Scientist: A tyrosine, set beside a phenylalanine in a helix, stands out on a surface made mostly of strands. It belongs to our target, an archaeal DUF424 domain-containing protein, and the binder is a nanobody, numbered sequentially along its chain.

Target: MHGLRRQVPHKNMIFSKTHKSGNELLLSACDSSLIGSKLTNGEGGVIEVSENFYGNTETTPEQLLILIRSATIVNLLGQETIKAAAENKICTPENIITIQGVPHAQIFRIF

Starting nanobody: QVQLQESGGGLVQPGGSLRLSCAASGTNFMFRNMGWYRQAPGKERELVASISIGLFTKYAESVEGRFTISRDNVKNTLYLQMNSLKPEDTAMYYCRDEVRGSWGQGTQVTVSS

In silico complex, binder last:
Amino acid sequence: MHGLRRQVPHKNMIFSKTHKSGNELLLSACDSSLIGSKLTNGEGGVIEVSENFYGNTETTPEQLLILIRSATIVNLLGQETIKAAAENKICTPENIITIQGVPHAQIFRIF
Amino acid sequence: QVQLQESGGGLVQPGGSLRLSCAASGTNFMFRNMGWYRQAPGKERELVASISIGLFTKYAESVEGRFTISRDNVKNTLYLQMNSLKPEDTAMYYCRDEVRGSWGQGTQVTVSS
């Protein structure tokens, strides 16, 4: 039982957004703490972590898995987001790269 | 069928600028990783810049700071802004759908005094 007035530590949630085009459905999801960041991998690689792409809708791990099941493309960024997907065998080590210590995966499903 | 059409090439003086466009059709453009490549006569085709679905960009060392790749997912168009052009940038420039491996026909860029 949590106290009503207790200050909650900075919580890193999962944000997600669904993008649809034709027969394809892209689910983008990232750790909420990453929104607005610019991540570089040194030699020319850059990610601008955009709310327009990753969204601002709080998404539980359970909801994320439901959205992933319907998606044809999945784009995941951040430790908590990748952990949720990996625990349910959505991604493999071959799908994951690391950018400034942040894991990133993009998965294309051919149905 | 996927179709990629480059435009915006031409003749320009050293130090000048050009903006290349690549119009995409027959594909779900916003769902594609895209790239610009170039090939000078007698040389192998090389990556110039790439941009992912999530707007992750990468540049060849020789163009970093001078060229900017971007995309407009509403217009299904890939762009390459080329500033501070040098004679070494003279080449045929191609856009590519990195997921399917499809190429455009190319647009010529010539930088000469």
């Amino acid at each position: 039982m949590h106290g009503l007035r207790r200050q909650v530590p900075h919580k890193n949630m999962i944000f997600s957004k669904t993008h649809k085009s034709g027969n394809e459905l892209l689910l983008s999801a990232c750790d909420s703490s990453l929104i607005g960041s610019k991540l570089t991998n040194g030699e020319g690689g850059v990610i601008e972590v955009s709310e327009n792409f990753y969204g601002n809708t709080e998404t539980t791990p359970e909801q994320l898995l439901i959205l992933i099941r319907s998606a044809t493309i999945v784009n995941l960024l951040g430790q908590e987001t990748i952990k949720a997907a990996a625990e349910n065998k959505i991604c493999t080590p071959e799908n994951i790269i690391t950018i400034q210590g942040v894991p990133h995966a993009q998965i294309f499903r051919i149905f | 069928q996927v179709q990629l059409q480059e435009s915006g090439g031409g003749l320009v003086q050293p130090g000048g600028s050009l903006r290349l466009s690549c119009a995409a059709s027959g594909t779900n453009f916003m769902f594609r990783n895209m790239g610009w490549y170039r090939q000078a006569p007698g040389k192998e085709r090389e990556l110039v810049a790439s941009i992912s679905i999530g707007l992750f960009t990468k540049y060849a060392e020789s163009v970093e700071g001078r060229f900017t790749i971007s995309r407009d997912n509403v217009k299904n168009t890939l762009y390459l802004q080329m500033n501070s052009l040098k004679p070494e940038d003279t080449a045929m420039y191609y856009c590519r759908d990195e997921v399917r491996g499809s190429w455009g026909q190319g647009t010529q860029v010539t930088v000469s005094s």

Colleague: All structures and binding changes here are computed, with nothing measured at the bench. The starting nanobody has no reliably predicted position on the target.

Scientist: Do the binder replacements M30F in CDR1, with I53V and F56H in CDR2, help or hurt?

Colleague: They hurt predicted binding. Neither version docks convincingly, so contacts cannot say why. The start remains the running best.

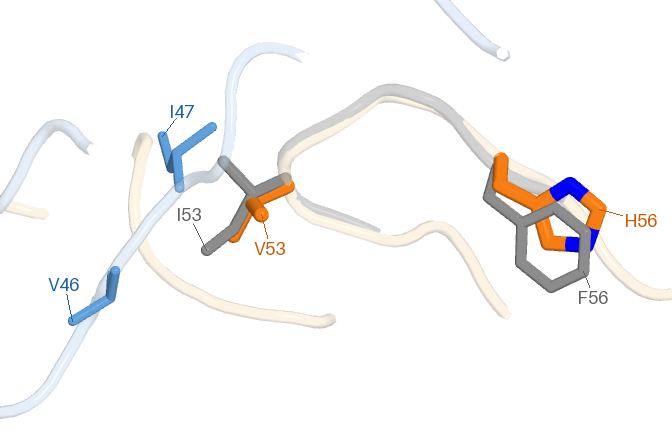
F56H and I53V near target V46 and I47, with the old binder laid onto the new pose, old side chains gray, new ones orange and target residues blue. Throughout, dashed lines are the polar contacts of just the one model drawn; only those that persist from model to model count as bonds in the text.

Scientist: If we make T57F in CDR2, do we lose affinity?

Colleague: No, predicted affinity is about the same. The placement stays uncertain with either the small hydroxyl or the aromatic ring, and we keep the start.

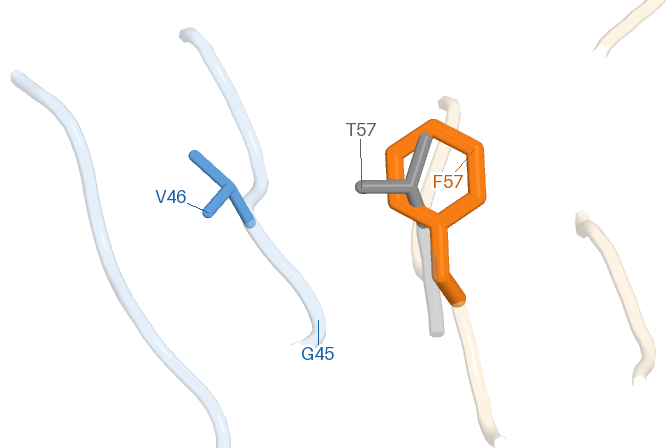
T57F near target G45 and V46.

Scientist: Is it correct that the F31E, R32E and F56L variant outperforms the running best?

Colleague: No, it is predicted to underperform. It adds two acids to CDR1 and removes a ring from CDR2, but without a dependable pose the cause stays open.

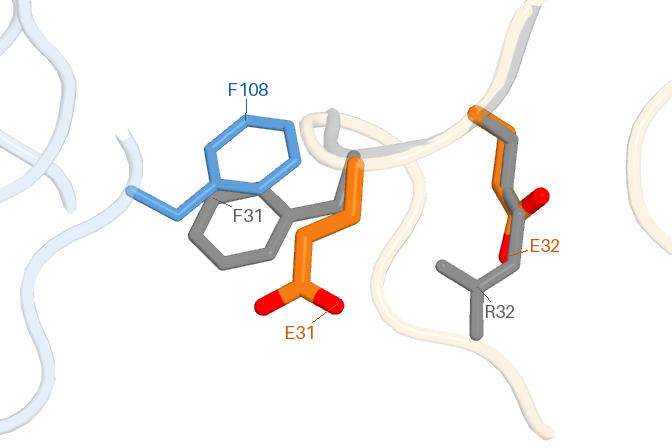
F31E and R32E with target F108, the old binder laid onto the new pose.

Scientist: What does L55N in CDR2 do to affinity?

Colleague: It raises predicted affinity, and a credible pose appears. The new asparagine only grazes target V46, so its contacts hardly explain the gain. Perhaps a polar residue suits this loop position better than leucine. This becomes the running best.

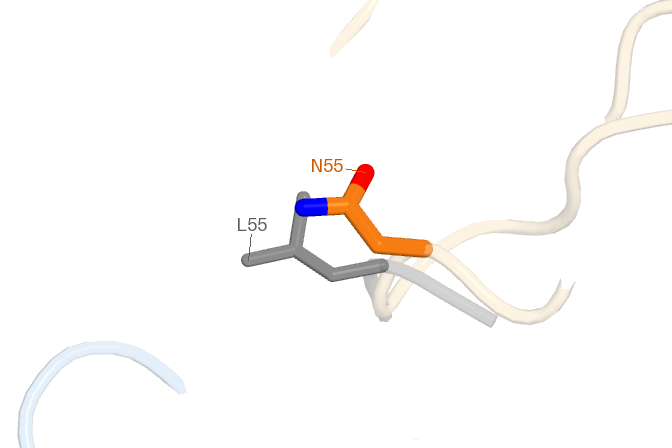
L55N, with no target residue close enough to be drawn.

Scientist: Following G54N and K58N in CDR2, plus V99N in CDR3, how does the binder compare?

Colleague: It is predicted to bind better, and all three carry forward. Binder G54 only brushes target I47 and F53, whereas asparagine rests against both, reaches Y54 and N75, and hydrogen bonds to Y54, the helix tyrosine. Binder position 58 goes from skimming target N41 and G44 to a hydrogen bond with N41, while 99 stays against F108. This design alone cannot divide the credit.

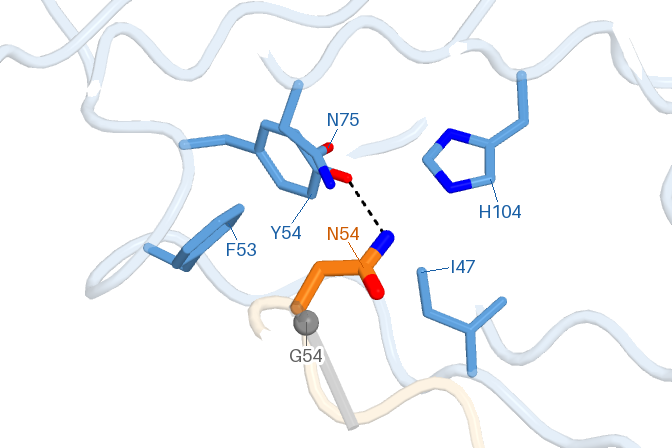
G54N among target I47, F53, Y54, N75 and H104.

Scientist: Do F31I, S52Q and Y59W help or hurt?

Colleague: They hurt badly in the prediction. Binder F31 lies against target H19, K20, S21, E24, L26 and I73; isoleucine keeps only S21, E24 and L26, and binder M30 loses H19. In CDR2, Q52 gains a hydrogen bond to target Q106 and W59 settles against G44. I suspect the missing ring, though three residues change at once.

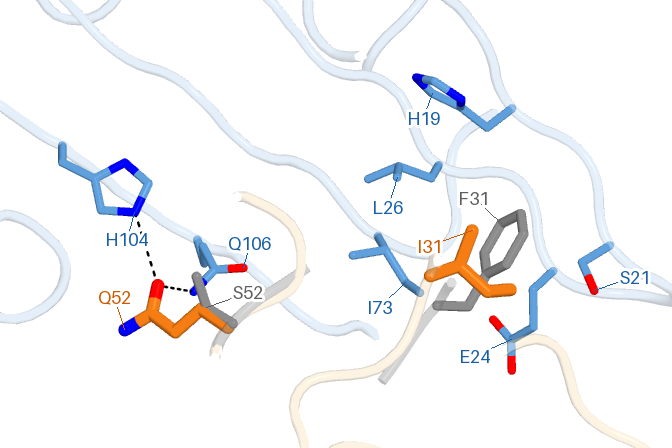
F31I and S52Q with target H19, E24, L26, I73 and Q106.

Scientist: If we make F31L alone, do we lose affinity?

Colleague: Yes, predicted affinity falls sharply. Leucine, like isoleucine, misses target H19, K20 and I73. Binder M30 also loses H19 and N54 loses N75, and new contacts from binder N28, T57 and E64 do not compensate. Being hydrophobic seems insufficient: this patch appears to need the flat breadth of the ring.

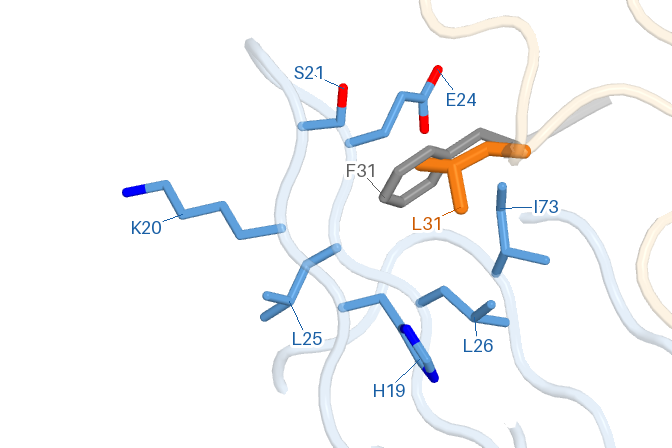
F31L against target H19, K20, S21, E24, L26 and I73.

Scientist: Would it be accurate to say that R32Y, S52N and T57D beat the running best?

Colleague: No, that variant is predicted to fall far short, with no trustworthy pose. Beforehand, binder R32 forms a salt bridge with target E24, S52 grazes Q106, and T57 pairs backbone to backbone with V46. Tyrosine cannot supply the positive charge, which may matter, but the other replacements could contribute.

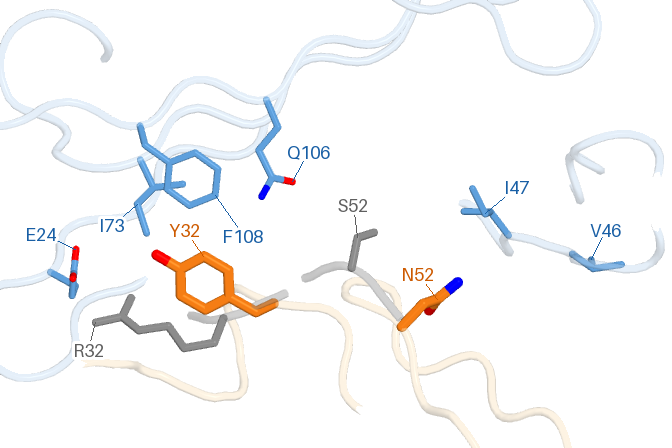
R32Y and S52N with target E24, I73, Q106 and F108.

Scientist: What does S52R do to affinity?

Colleague: It raises it in the prediction. Serine scarcely reaches target Q106, while arginine lies against H104 and hydrogen bonds to it. Its length and flat, hydrogen-donating tip probably bridge a gap that serine leaves open. This is the new running best.

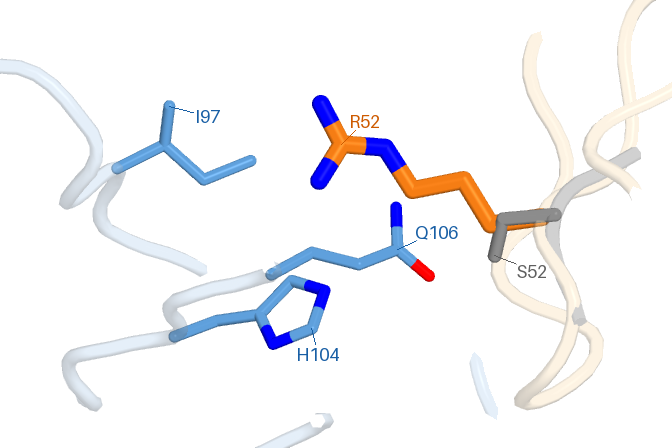
S52R near target I97, H104 and Q106.

Scientist: After F31G, F56H and Y59D, how does the binder compare?

Colleague: It is predicted to bind far worse and no longer docks reliably. Glycine strips away the ring at 31. Histidine puts a polar ring where binder F56 covers target G45, V46, I47, I97 and I99, a largely greasy surface. Binder Y59 has only slight contact with target E43 and G44, though aspartate might repel E43. Any of these could contribute.

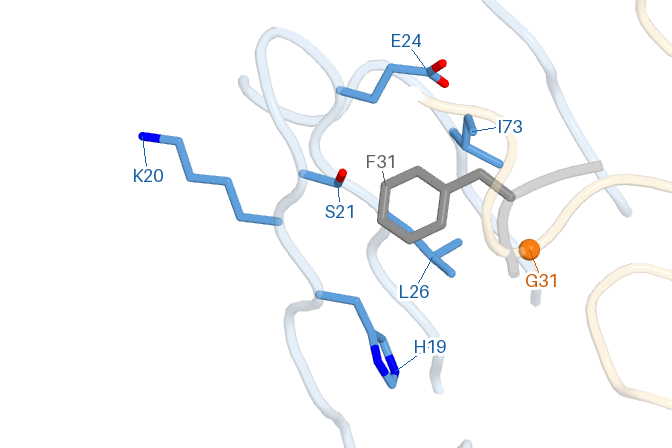
F31G by target H19, E24, L26 and I73, with the variant laid onto the earlier design's pose.

Scientist: Does F31Q by itself help or hurt?

Colleague: It hurts predicted binding greatly, and this one replacement is enough to leave the pose uncertain. A flexible, polar amide is presumably a poor substitute for a ring spanning from target H19 to L26 and I73.

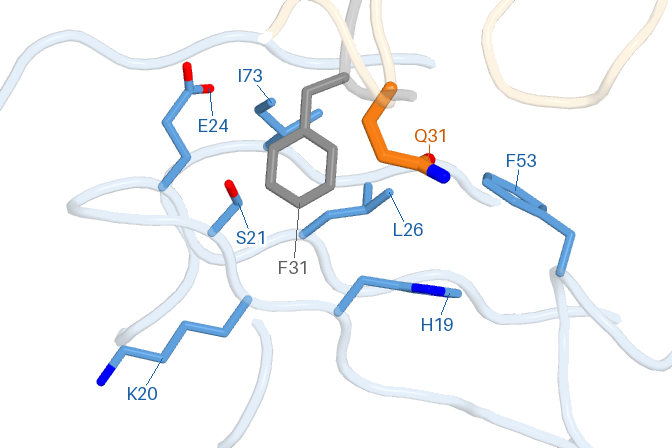
F31Q near target H19, E24, L26 and I73, with the variant laid onto the earlier design's pose.

Scientist: With R52K and N54S, do we lose affinity?

Colleague: Yes, the predicted loss is large. Lysine keeps the charge but leaves target H104 for I97 and Q106. Serine retains asparagine's hydrogen bond to H104, but gives up the bond to Y54 and the packing around it. Binder I53 also loses target L26 and F53. Similar chemistry apparently does not ensure a similar fit, though the two effects are not separated.

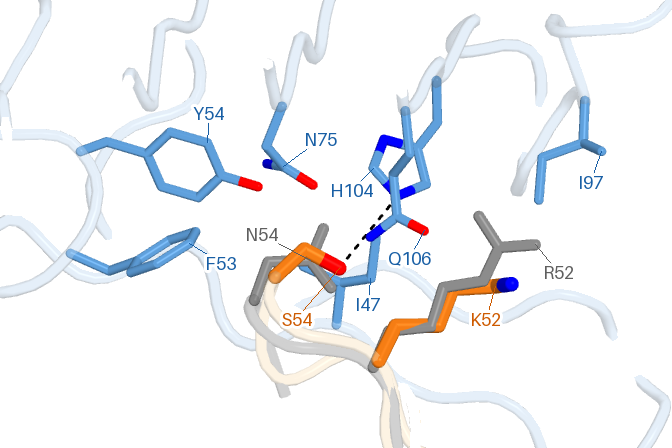
N54S and R52K with target F53, Y54, I97, H104 and Q106.

Scientist: Is it correct that F31W, R32L and T57V outperform the running best?

Colleague: No, they are predicted to do much worse, without a convincing pose. Tryptophan may be too bulky for the space binder F31 fills, leucine cannot form the salt bridge to target E24, and valine lacks the hydroxyl with which T57 can bond to the V46 backbone. Tryptophan is not tested alone, so its share is unknown.

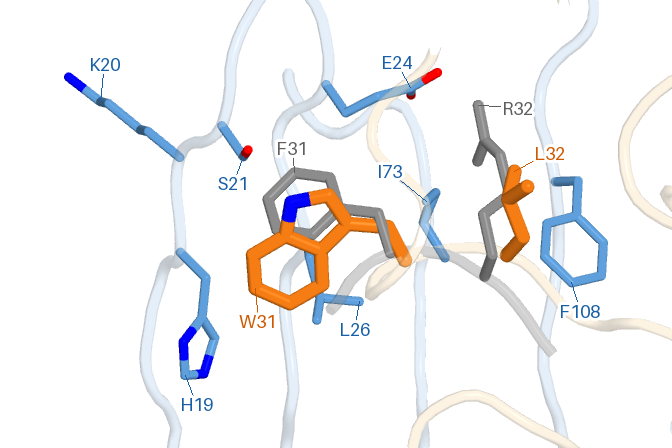
F31W and R32L with target H19, E24, L26, I73 and F108.

Scientist: What does going back with N54G do to affinity?

Colleague: It lowers predicted affinity. The hydrogen bonds to target Y54 and H104 vanish, leaving light contact with I47 and F53, and binder F56 slips off G45 and V46. Binder M30 gains target F53 and R52 bonds to Q106, without making up the difference. This isolates the asparagine's value, and we keep it.

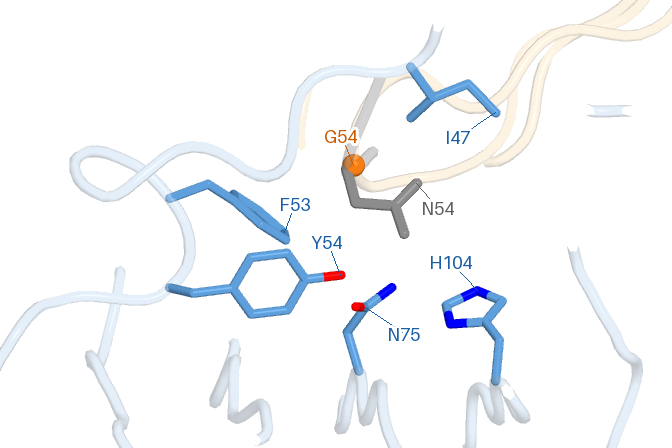
N54G among target I47, F53, Y54, N75 and H104.

Scientist: Following F31E, N54Y and F56D, how does the binder compare?

Colleague: Its predicted binding is far weaker, and it has no settled placement. Acids replace both packing phenylalanines, and burying charge is costly. Tyrosine may also crowd the space that binder N54 occupies beside target F53 and Y54. No single cause can be picked out.

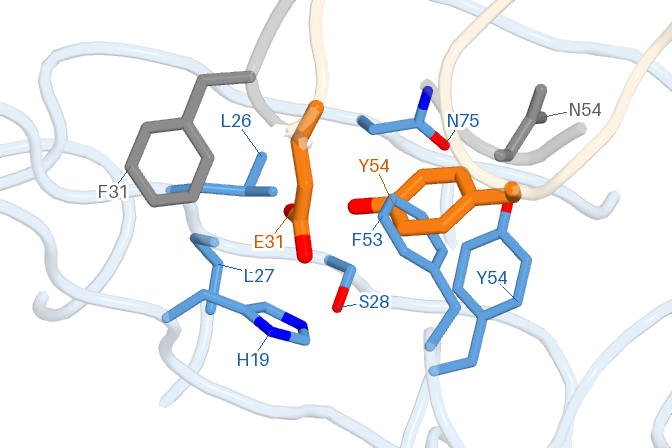
N54Y and F31E near target H19, L26, F53 and Y54, with the variant laid onto the earlier design's pose.

Scientist: Do M30R and Y59H help or hurt?

Colleague: They help predicted binding, and both carry forward. Binder M30 rests on target H19, while arginine only skims H19, K20 and S21, but nearby binder N28 gains hydrogen bonds to E24 and the S21 backbone. Position 59 goes from slight contact to a backbone pairing with target G44. Binder N33 and T57 each lose a hydrogen bond, and I53 loses target N75. The gain may come from the loops reseating, and neither replacement earns sole credit.

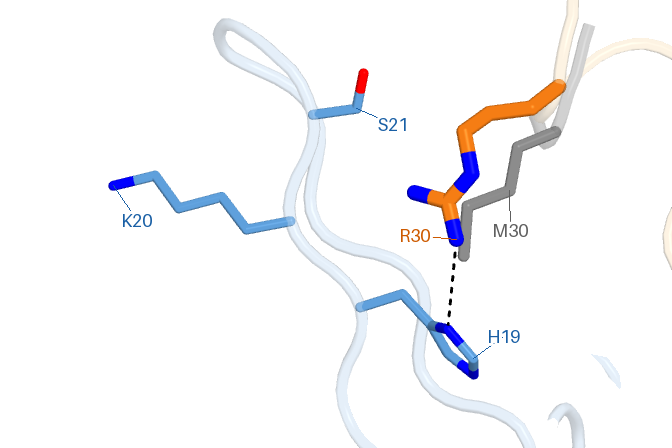
M30R beside target H19, K20 and S21.

Scientist: If we then make R30Y, do we lose affinity?

Colleague: Yes, predicted affinity drops steeply. Tyrosine makes more direct contact than arginine, packing against target H19 and hydrogen bonding to it, but binder N28 loses its bonds to E24 and the S21 backbone. A local gain seems to cost the neighboring residue its hold.

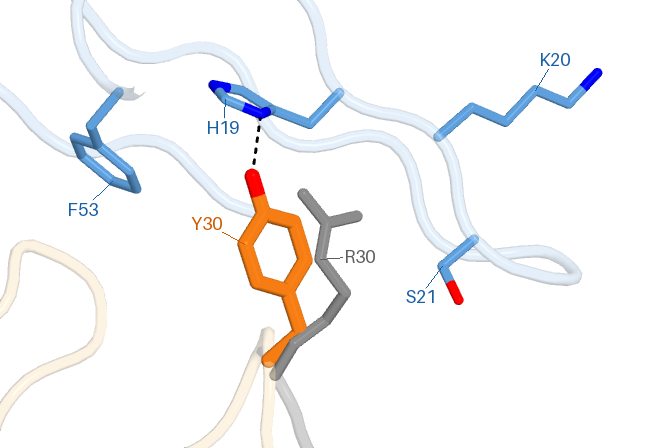
R30Y near target H19, K20, S21 and F53.

Scientist: Which design is best overall?

Colleague: The one carrying M30R, S52R, G54N, L55N, K58N, Y59H and V99N. It is predicted to bind far better than the start, with a confidently modelled interface.

Final nanobody: QVQLQESGGGLVQPGGSLRLSCAASGTNFRFRNMGWYRQAPGKERELVASIRINNFTNHAESVEGRFTISRDNVKNTLYLQMNSLKPEDTAMYYCRDENRGSWGQGTQVTVSS

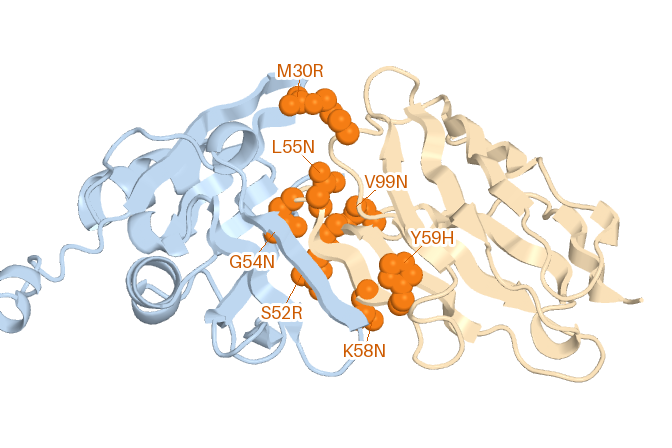
The whole final complex, with the target pale blue, the binder pale orange and side chains that differ from the start as orange spheres.

Scientist: So what does this target want from a binder?

Colleague: In CDR1, the predictions favor phenylalanine at 31, spread across the target strands from H19 to L26 and I73. Beside it, R32 pairs with target E24, and N28 bonds to S21 and E24.

In CDR2, they favor arginine at 52 against target H104, and asparagine at 54 bonding to Y54 and H104. Asparagine also beats leucine at 55, for unclear reasons. Binder I53 and F56 supply hydrophobic packing, on target L26 and F53 and on the patch from V46 and I47 to I97 and I99, though neither is tested alone. Binder residues 57 to 59 hydrogen bond along the target backbone from G44 to V46, and in CDR3, N99 and R100 lie against target F108 and F111.

The predictions argue against aliphatic or polar substitutes at 31, glycine at 54 and tyrosine at 30. Less certainly, since those replacements come in groups, they disfavor removing the charge at 32, shortening the arginine at 52 to lysine, or putting polar side chains at 56.